The target is an ASCH domain-containing protein from Candidatus Yanofskybacteria: MANKTLILRFCSRDRKNFLEVKRGEKWVETRAAIERYAQIKKGDKLIFVCGRERLSKVVKRVAIHKSIQALFKKYKIKDVMPWVKTLTEVRNAYHSYSGYDAKIKKLGLIAWELK

The starting binder is an antibody Fv: VH: QVQLQQSGADLVRPGASVKLSCTASGFTITDYLIHWVKQRPEQGLEWIGRIAPYDGDTKYAPKFQDKATLTADTSSNTAYLQLSSLTSEDTAVYYCGRNKYLDSWGQGTTLTVSS VL: DIVMTQSQKLMSTSVGDRVSITCKASQIISVSVAWYQQKPGQSPKPLIYLADNRFTGVPDRFTGSGSGTDFTLTINNVQSDDLADYFCLQYYQYPFTFGAGTKLELK

This is the structural model for those sequences.
């Protein structure tokens, strides 16, 4: 069965965040669980792109969490967003995207554990 | 090939300082974390600390906070461990390792502190 | 500090056997465990990360398992080349800490 690939892009000034994936500091990637992301399963590949550099990670585990709070009962903030310190900062990061609060409330957060 | 080449064995007197080196090839240290680990037969493996050469951020185990200083020279692709006020308890093999998972290790440097 | 306990310091086995080496964390650490093999005079060799993921080049006979506090490295079909010390590492939080090690030897 062919594995799917999802491409996630960082802008050039986010290189530190890209490096956090490369260094294994960020080993959990999350999205609101819209249909595009919900189709990604164990064994599928995420490709992180920063400028011309590409980093491939394989999805080891997938779960949908009911809320931001539920997600962070399982994971430390540093596992998901190493650049932030508090749950308030996490909420601000998710809410910076248009419509994400409503999407998370309706659909939950998909979490991909990366290897 | 990813490699971490460490400096050679060193014999030093108590009270002195020493600076051990770890030179990377096959990757650029500014993209990764560099960890340092001490090994003694009776004490096993002890994590000293790590440096993120990209921005110079360091973390130390509490027992090494006043003993060890981690630095990096990005132009030579080399990380350093400086140990101060040496005693016989500092006699050990010292390893450098790459990334959160320590996915590559140097060959080790034997340090002997002898009067 | 999180204490990683490897309760068995020495294990004797035979070629072809299945061996399980355990590591227990003093608190819940999710899956933030790695395993290393070390032979005399050599640096540690990475085997497993995230409790159950093999590093590239590690033979399939090495498997990891566990979550929370109890972790196991299993060596199926033990080979003479597998005689070494085995260490667990937690990287859940700083300071990172290692188990004291388990030595695997032939009967």
């Amino acid at each position: 069965m062919a594995n799917k690939t999802l491409i996630l892009r960082f802008c050039s000034r986010d290189r530190k965040n890209f490096l956090e994936v490369k260094r294994g500091e960020k080993w959990v990637e999350t999205r609101a669980a819209i249909e595009r992301y919900a189709q990604i399963k164990k064994g599928d590949k995420l490709i992180f792109v920063c400028g011309r550099e590409r980093l491939s990670k394989v999805v080891k585990r997938v779960a949908i969490h009911k809320s931001i709070q539920a997600l962070f009962k399982k994971y430390k903030i540093k596992d998901v967003m190493p650049w932030v310190k508090t749950l308030t900062e996490v909420r601000n990061a998710y809410h910076s995207y248009s419509g994400y609060d409503a999407k998370i409330k309706k659909l939950g957060l998909i979490a991909w554990e990366l290897k | 090939q990813v490699q971490l080449q460490q400096s050679g064995a060193d014999l030093v007197r108590p009270g002195a300082s020493v600076k051990l080196s770890c030179t990377a090839s096959g990757f650029t240290i500014t993209d990764y974390l560099i960890h340092w680990v001490k090994q003694r037969p009776e004490q096993g493996l002890e994590w000293i600390g790590r440096i993120a050469p990209y921005d110079g951020d360091t973390k130390y185990a509490p027992k090494f906070q006043d003993k060890a200083t981690l630095t990096a020279d990005t132009s030579s692709n080399t990380a350093y461990l400086q140990l101060s006020s040496l005693t016989s308890e500092d006699t050990a093999v010292y390893y450098c390792g790459r990334n959160k998972y320590l996915d590559s290790w140097g060959q080790g440097t034997t340090l002997t502190v002898s009067s | 500090d999180i204490v990683m306990t490897q309760s068995q310091k020495l294990m004797s086995t035979s070629v072809g056997d299945r061996v399980s080496i355990t590591c227990k964390a003093s608190q819940i650490i999710s899956v933030s465990v790695a395993w290393y093999q070390q032979k005399p005079g050599q640096s540690p060799k990475p085997l497993i990360y995230l409790a159950d993921n093999r590093f590239t080049g590690v033979p399939d006979r090495f498997t990891g398992s566990g979550s929370g506090t109890d972790f196991t490295l299993t060596i199926n079909n033990v080979q003479s080349d597998d005689l070494a010390d085995y260490f667990c590492l937690q990287y859940y939080q700083y300071p990172f800490t290692f188990g004291a090690g388990t030595k695997l030897e032939l009967k």

Binder residues are marked HC (heavy chain) or LC (light chain), and unmarked residues belong to the target. Numbering is sequential along each chain.

The site is rich in positive charge. The heavy chain meets a helical stretch bearing R15, K16, L19, K22 and R23, along with loop residues G24 and E25. The light chain reaches W27, K60, K76 and K115. All structures and binding effects here, however believable, are computed rather than measured. Each mutant is built from the working design, the best so far, and compared with it.

What does HC T30R do in CDR-H1, where the threonine only grazes L19?

Result: Computed binding goes up, and the replacement is kept. The arginine merely brushes R23, but HC D31 gains a backbone hydrogen bond to R23 and HC K100 a salt bridge with E25, so the benefit may be indirect.

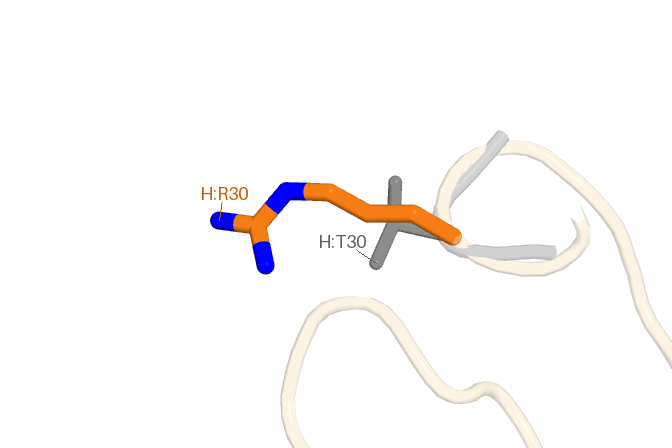
HC T30R, old side chain gray and new orange, with no target residue (blue in other close-ups) near enough to draw. Throughout, dashed lines are the polar contacts of just the one model drawn; the discussion ignores those that don't recur across predictions.

What follows from combining HC Y54R, HC N99T, LC Y49W and LC Y92I? HC Y54 rests on L19, while HC N99 touches R23 and hydrogen-bonds to the K22 backbone. Framework residue LC Y49 lies against K115, and LC Y92 meets K76 through packing and a backbone hydrogen bond.

Result: Computed binding drops sharply, and the mutant is discarded. It cannot be placed reliably on the target, and no single replacement can be blamed.

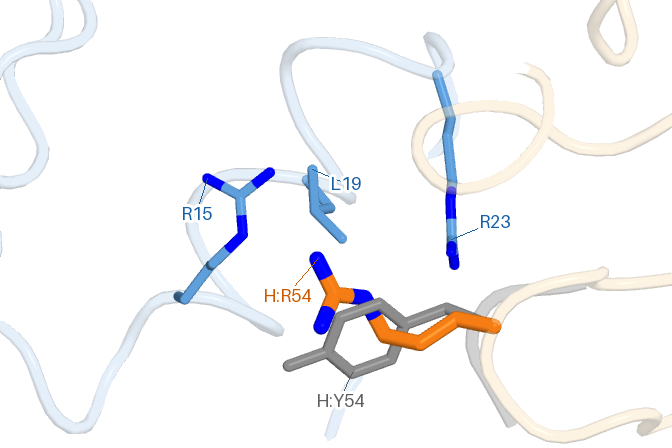
HC Y54R laid onto the earlier design's pose, with R15, L19 and R23.

How do HC I29L in CDR-H1 and HC T58I in CDR-H2 fare together? Neither original residue has a steady target contact.

Result: The pair is expected to help and joins the working design. Neither new side chain engages the target, but HC Y54 now touches R15 and HC D55 forms a salt bridge with R23, while HC K100 loses its bridge to E25. The loops may be settling differently.

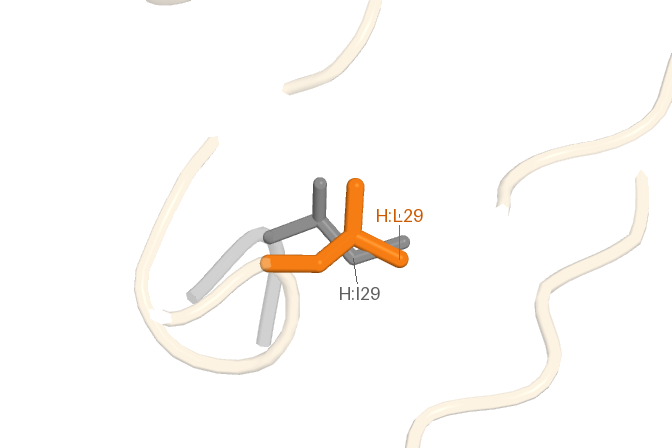
HC I29L, with no target residue close enough to draw.

In CDR-H2, HC D55 forms salt bridges with K16 and R23. What is the effect of HC D55M?

Result: Computed binding goes down, so the aspartate stays. Methionine finds no lasting partner and HC Y54 leaves R15, although HC K100 regains its bridge to E25. A nonpolar side chain probably cannot satisfy the charged groups here.

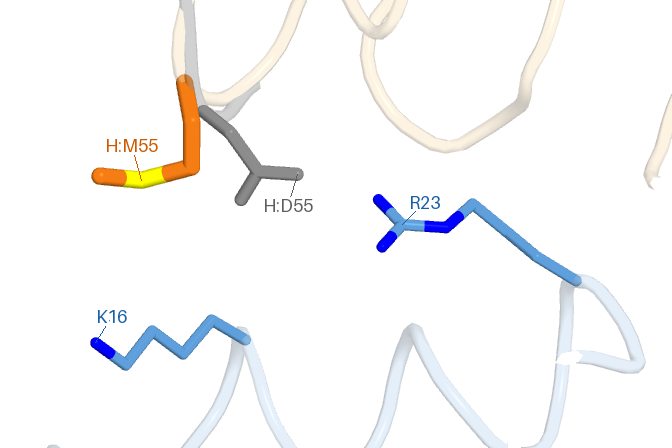
HC D55M beside K16 and R23.

What happens with HC Y54D, HC D57S, LC S30D and LC V31K? HC Y54 lies against R15 and L19, LC V31 in CDR-L1 touches W27, and the other positions have no steady contact.

Result: The combination is expected to hurt badly and is dropped. No dependable binding pose emerges. Putting charges against the hydrophobic L19 and W27 could be responsible, though the replacements are not tested separately.

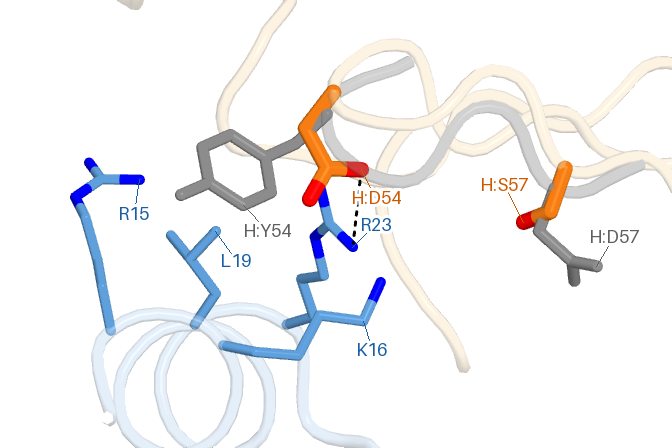
HC Y54D and HC D57S with R15, K16, L19 and R23.

Where does HC Y54F with LC N53Q lead? The tyrosine contacts R15 and L19, and the CDR-L2 asparagine touches and hydrogen-bonds to K60.

Result: Computed binding falls, and the working design stands. HC F54 contacts R15, K16 and L19, while LC Q53 still touches K60 but moves its hydrogen bond to K115. HC D55 loses its salt bridge with R23. That loss may outweigh gains elsewhere, including a backbone hydrogen bond from LC L50 to K60, but either replacement could be the cause.

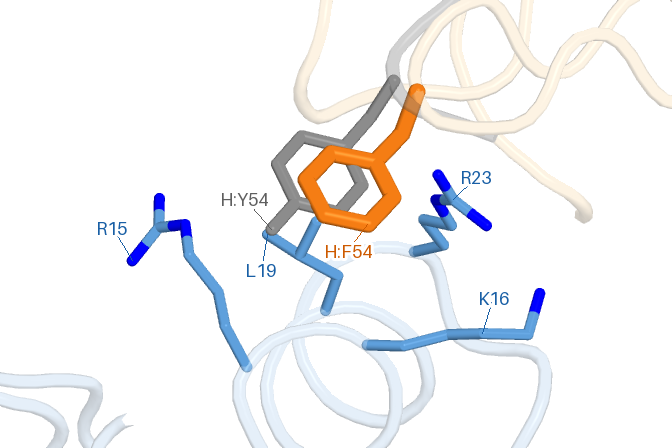
HC Y54F among R15, K16, L19 and R23.

What about HC K100L, LC S30R, LC L50W and LC Y92F? HC K100 in CDR-H3 lies over G24 and E25 and bonds backbone to backbone with R23. LC S30 has no steady partner, LC L50 touches W27, and LC Y92 holds K76.

Result: Computed binding is about level, and none is kept. LC R30 reaches K76 and the K74 backbone, while the others reproduce the old contacts. Backbone hydrogen bonds and general packing can plausibly survive such side-chain changes.

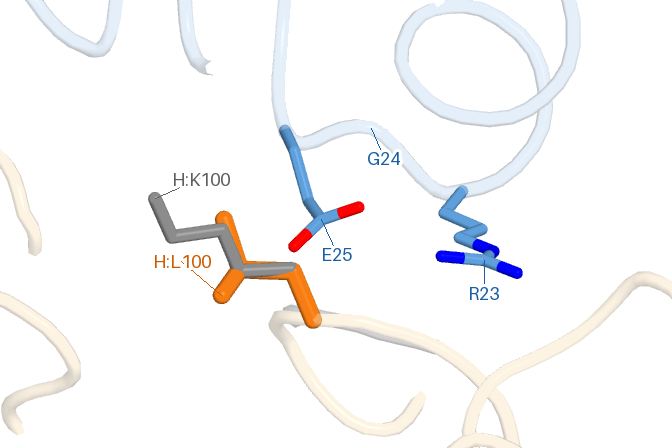
HC K100L with R23, G24 and E25.

LC Q93 in CDR-L3 has no lasting contact with the target. How does LC Q93E turn out?

Result: No appreciable change is predicted, and glutamine stays. The glutamate also finds no partner, suggesting that negative charge alone is not enough against this basic surface.

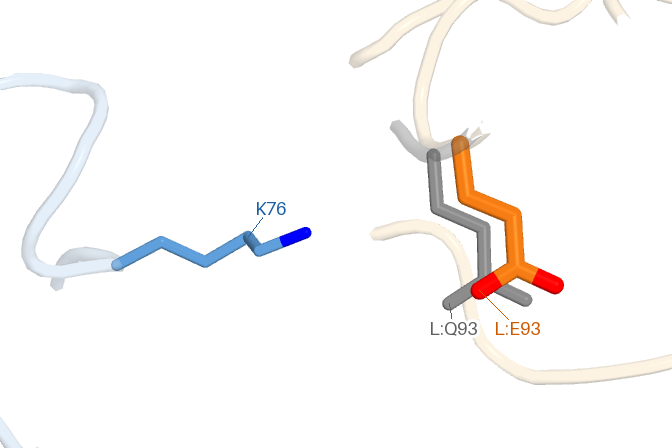
LC Q93E near K76.

What comes of HC D55H, LC S32D, LC Y94F and LC F96Y? HC D55 pairs with K16 and R23, while the light-chain positions, in CDR-L1 and CDR-L3, make no steady contact.

Result: Computed binding rises, and this mutant becomes the working design. HC H55 lies against K16 and W83 and hydrogen-bonds to R23 and W83, with HC A52 and HC D57 also closing onto W83. LC D32 forms salt bridges with K76 and K78, despite the nearby negative D79. LC F94 and LC Y96 remain unengaged, HC D31 loses its bridge to K22, and HC Y54 leaves R15. The W83 patch and the new salt bridges probably drive the gain, in unknown proportions.

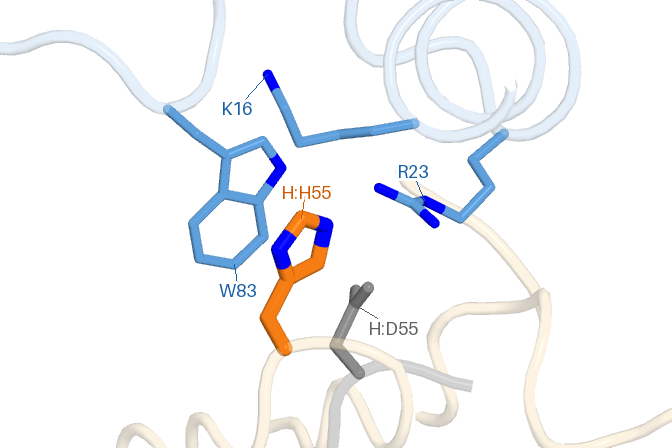
HC D55H with K16, R23 and W83.

HC N99 in CDR-H3 now rests against R23. What does HC N99D bring?

Result: Computed binding goes down steeply, and asparagine is retained. There is no trustworthy pose to explain why. One possibility is that a carboxylate here sheds water without achieving the geometry to pair with R23.

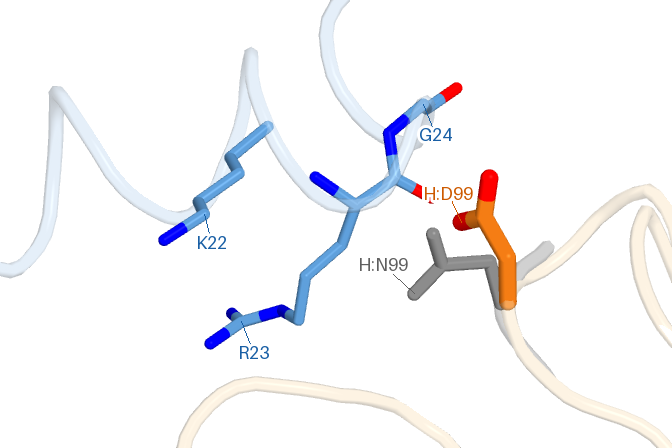
HC N99D laid onto the earlier design's pose, with K22, R23 and G24.

How does the design respond to LC L50R, at a CDR-L2 leucine that leans on W27?

Result: Computed binding hardly moves, so leucine stays. Arginine keeps the W27 contact and hydrogen-bonds to the L114 backbone, and LC Y49 engages K115. Its long stem can probably stand in for leucine, while the added polar contacts bring no evident benefit.

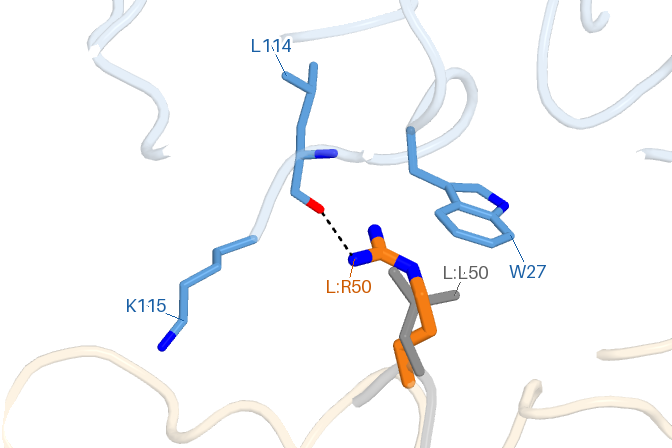
LC L50R with W27, L114 and K115.

HC H55 touches K16 and W83 and hydrogen-bonds to R23 and W83. What happens with HC H55I?

Result: The replacement is expected to hurt and is set aside. Isoleucine keeps only K16, and HC A52 and HC D57 lose W83 too. HC D31 gives up its backbone bond to R23, although bonds to K22 return. Like methionine earlier, isoleucine offers no polar partner for R23, a likely reason for the decline.

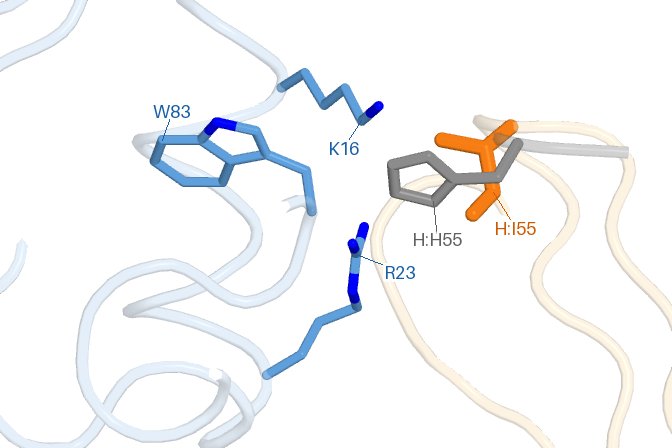
HC H55I beside K16, R23 and W83.

What is the effect of HC Y32L in CDR-H1, where the tyrosine lies against K22 and hydrogen-bonds to it?

Result: Computed binding goes up, and the leucine is carried forward. It gives up the K22 contacts and only skims R23, so the contacts do not explain the gain.

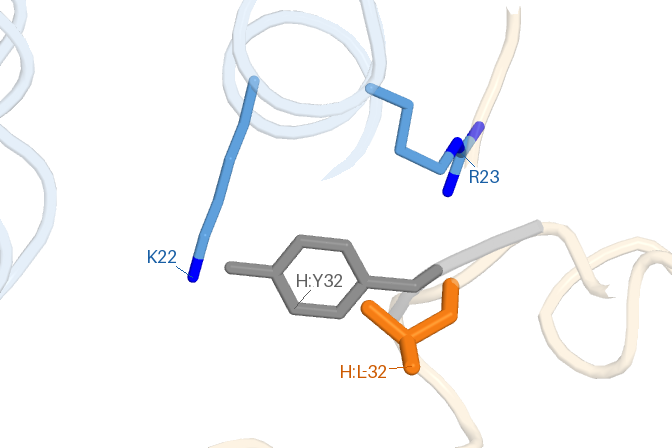
HC Y32L with K22 and R23.

LC Y91 in CDR-L3 makes glancing contact with K78. How does LC Y91F fare?

Result: Computed binding falls a long way, so tyrosine stays. Phenylalanine grazes K78 in the same manner, and nothing in the target contacts accounts for the cost of removing the hydroxyl.

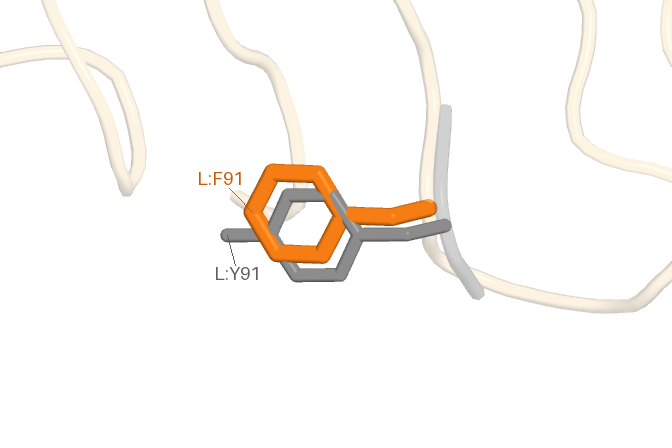
LC Y91F, with no target residue near enough to show.

What does HC D31Y do? This CDR-H1 aspartate forms a salt bridge with R15, touches L19 and makes a backbone hydrogen bond to R23, with the like-charged E53 nearby.

Result: It is expected to hurt greatly and is not kept. The mutant has no reliable placement on the target. Losing the charge that pairs with R15, or crowding the helix with a ring, may be the reason.

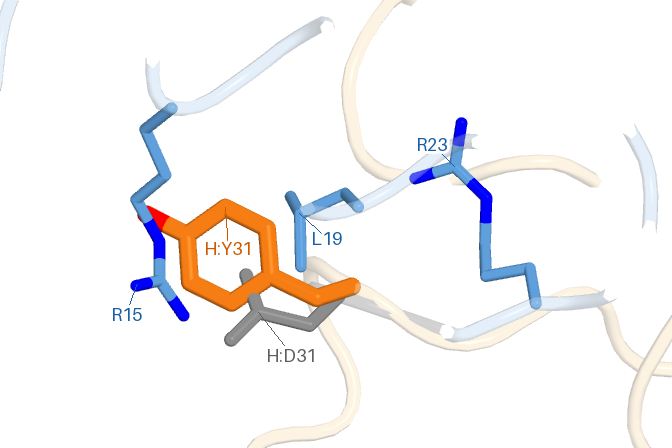
HC D31Y laid onto the earlier design's pose, with R15, L19 and R23.

What follows from LC L50F with LC Y91S, given that the leucine touches W27 and the tyrosine brushes K78?

Result: Computed binding stays about the same, and the working design is unchanged. LC F50 keeps W27, while LC S91 has no steady contact. HC L32 gains K22 and LC Y92 hydrogen-bonds to K76, perhaps offsetting CDR-H3 contacts lost at G24 and E25. In this pairing, at least, LC position 91 can do without a ring.

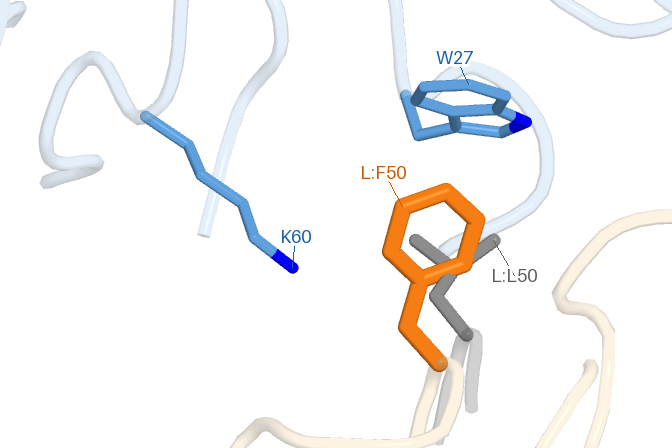
LC L50F with W27 and K60.

HC K100 covers G24 and E25, shares a backbone hydrogen bond with R23, and sits near the like-charged K78. What comes of HC K100R?

Result: Computed binding goes down sharply, and lysine is retained. The antibody shifts its pose, leaving the arginine without a steady partner. Since leucine is tolerated here in an earlier combination, the broad guanidinium group may be a poor fit.

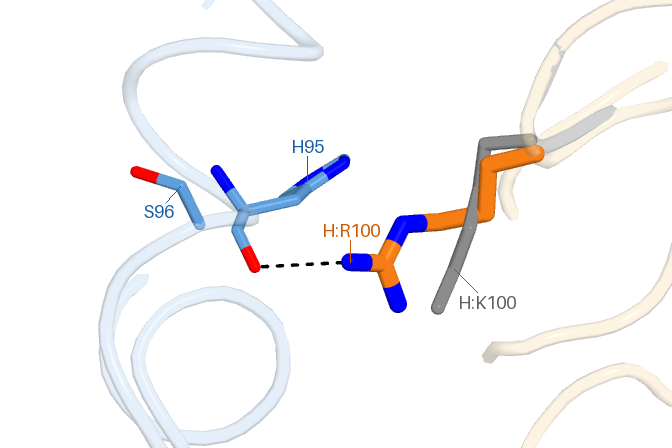
HC K100R, with the old binder laid onto the new pose beside target H95 and S96.

The best design overall is the working design that emerges from HC Y32L: VH: QVQLQQSGADLVRPGASVKLSCTASGFTLRDLLIHWVKQRPEQGLEWIGRIAPYHGDIKYAPKFQDKATLTADTSSNTAYLQLSSLTSEDTAVYYCGRNKYLDSWGQGTTLTVSS VL: DIVMTQSQKLMSTSVGDRVSITCKASQIISVDVAWYQQKPGQSPKPLIYLADNRFTGVPDRFTGSGSGTDFTLTINNVQSDDLADYFCLQYYQFPYTFGAGTKLELK

It carries HC I29L, HC T30R, HC Y32L, HC D55H, HC T58I, LC S32D, LC Y94F and LC F96Y. Its computed binding is far above that of the start, and its interface is predicted with confidence.

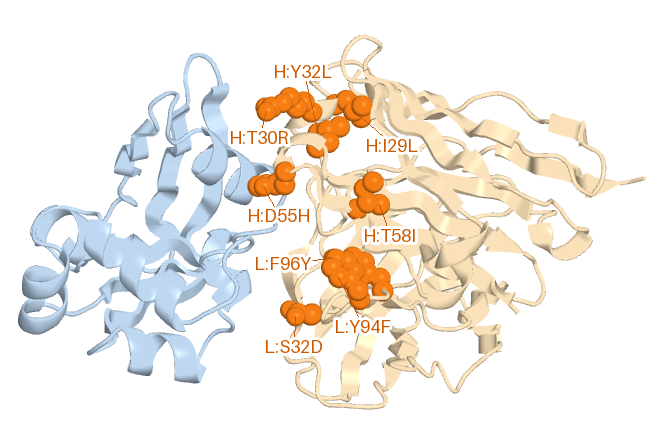
The final complex, target pale blue and binder pale orange, with side chains that differ from the start as orange spheres.

The predictions favor acidic side chains placed where they can pair directly: HC D31 with R15, LC D32 with K76 and K78, and LC D52 with K60. Along the helix, they favor HC Y54 against K16 and L19, with HC L33 and a neutral HC N99 against R23. HC position 55 appears to need a hydrogen-bonding side chain, and histidine, adopted alongside other replacements, also reaches W83. HC K100 and HC Y101 cover the loop at G24. LC V31 and LC L50 supply packing for W27, with LC position 50 accepting several large side chains. At the margins, HC R30 and HC L32 are preferred despite scant direct contact.

The predictions argue against methionine or isoleucine at HC position 55, and strongly against HC D31Y, HC N99D, HC K100R and LC Y91F. Combinations that put a charge at HC position 54 also fare very poorly. On this target, a chemically conservative replacement can be costly, and extra contacts do not always raise computed binding.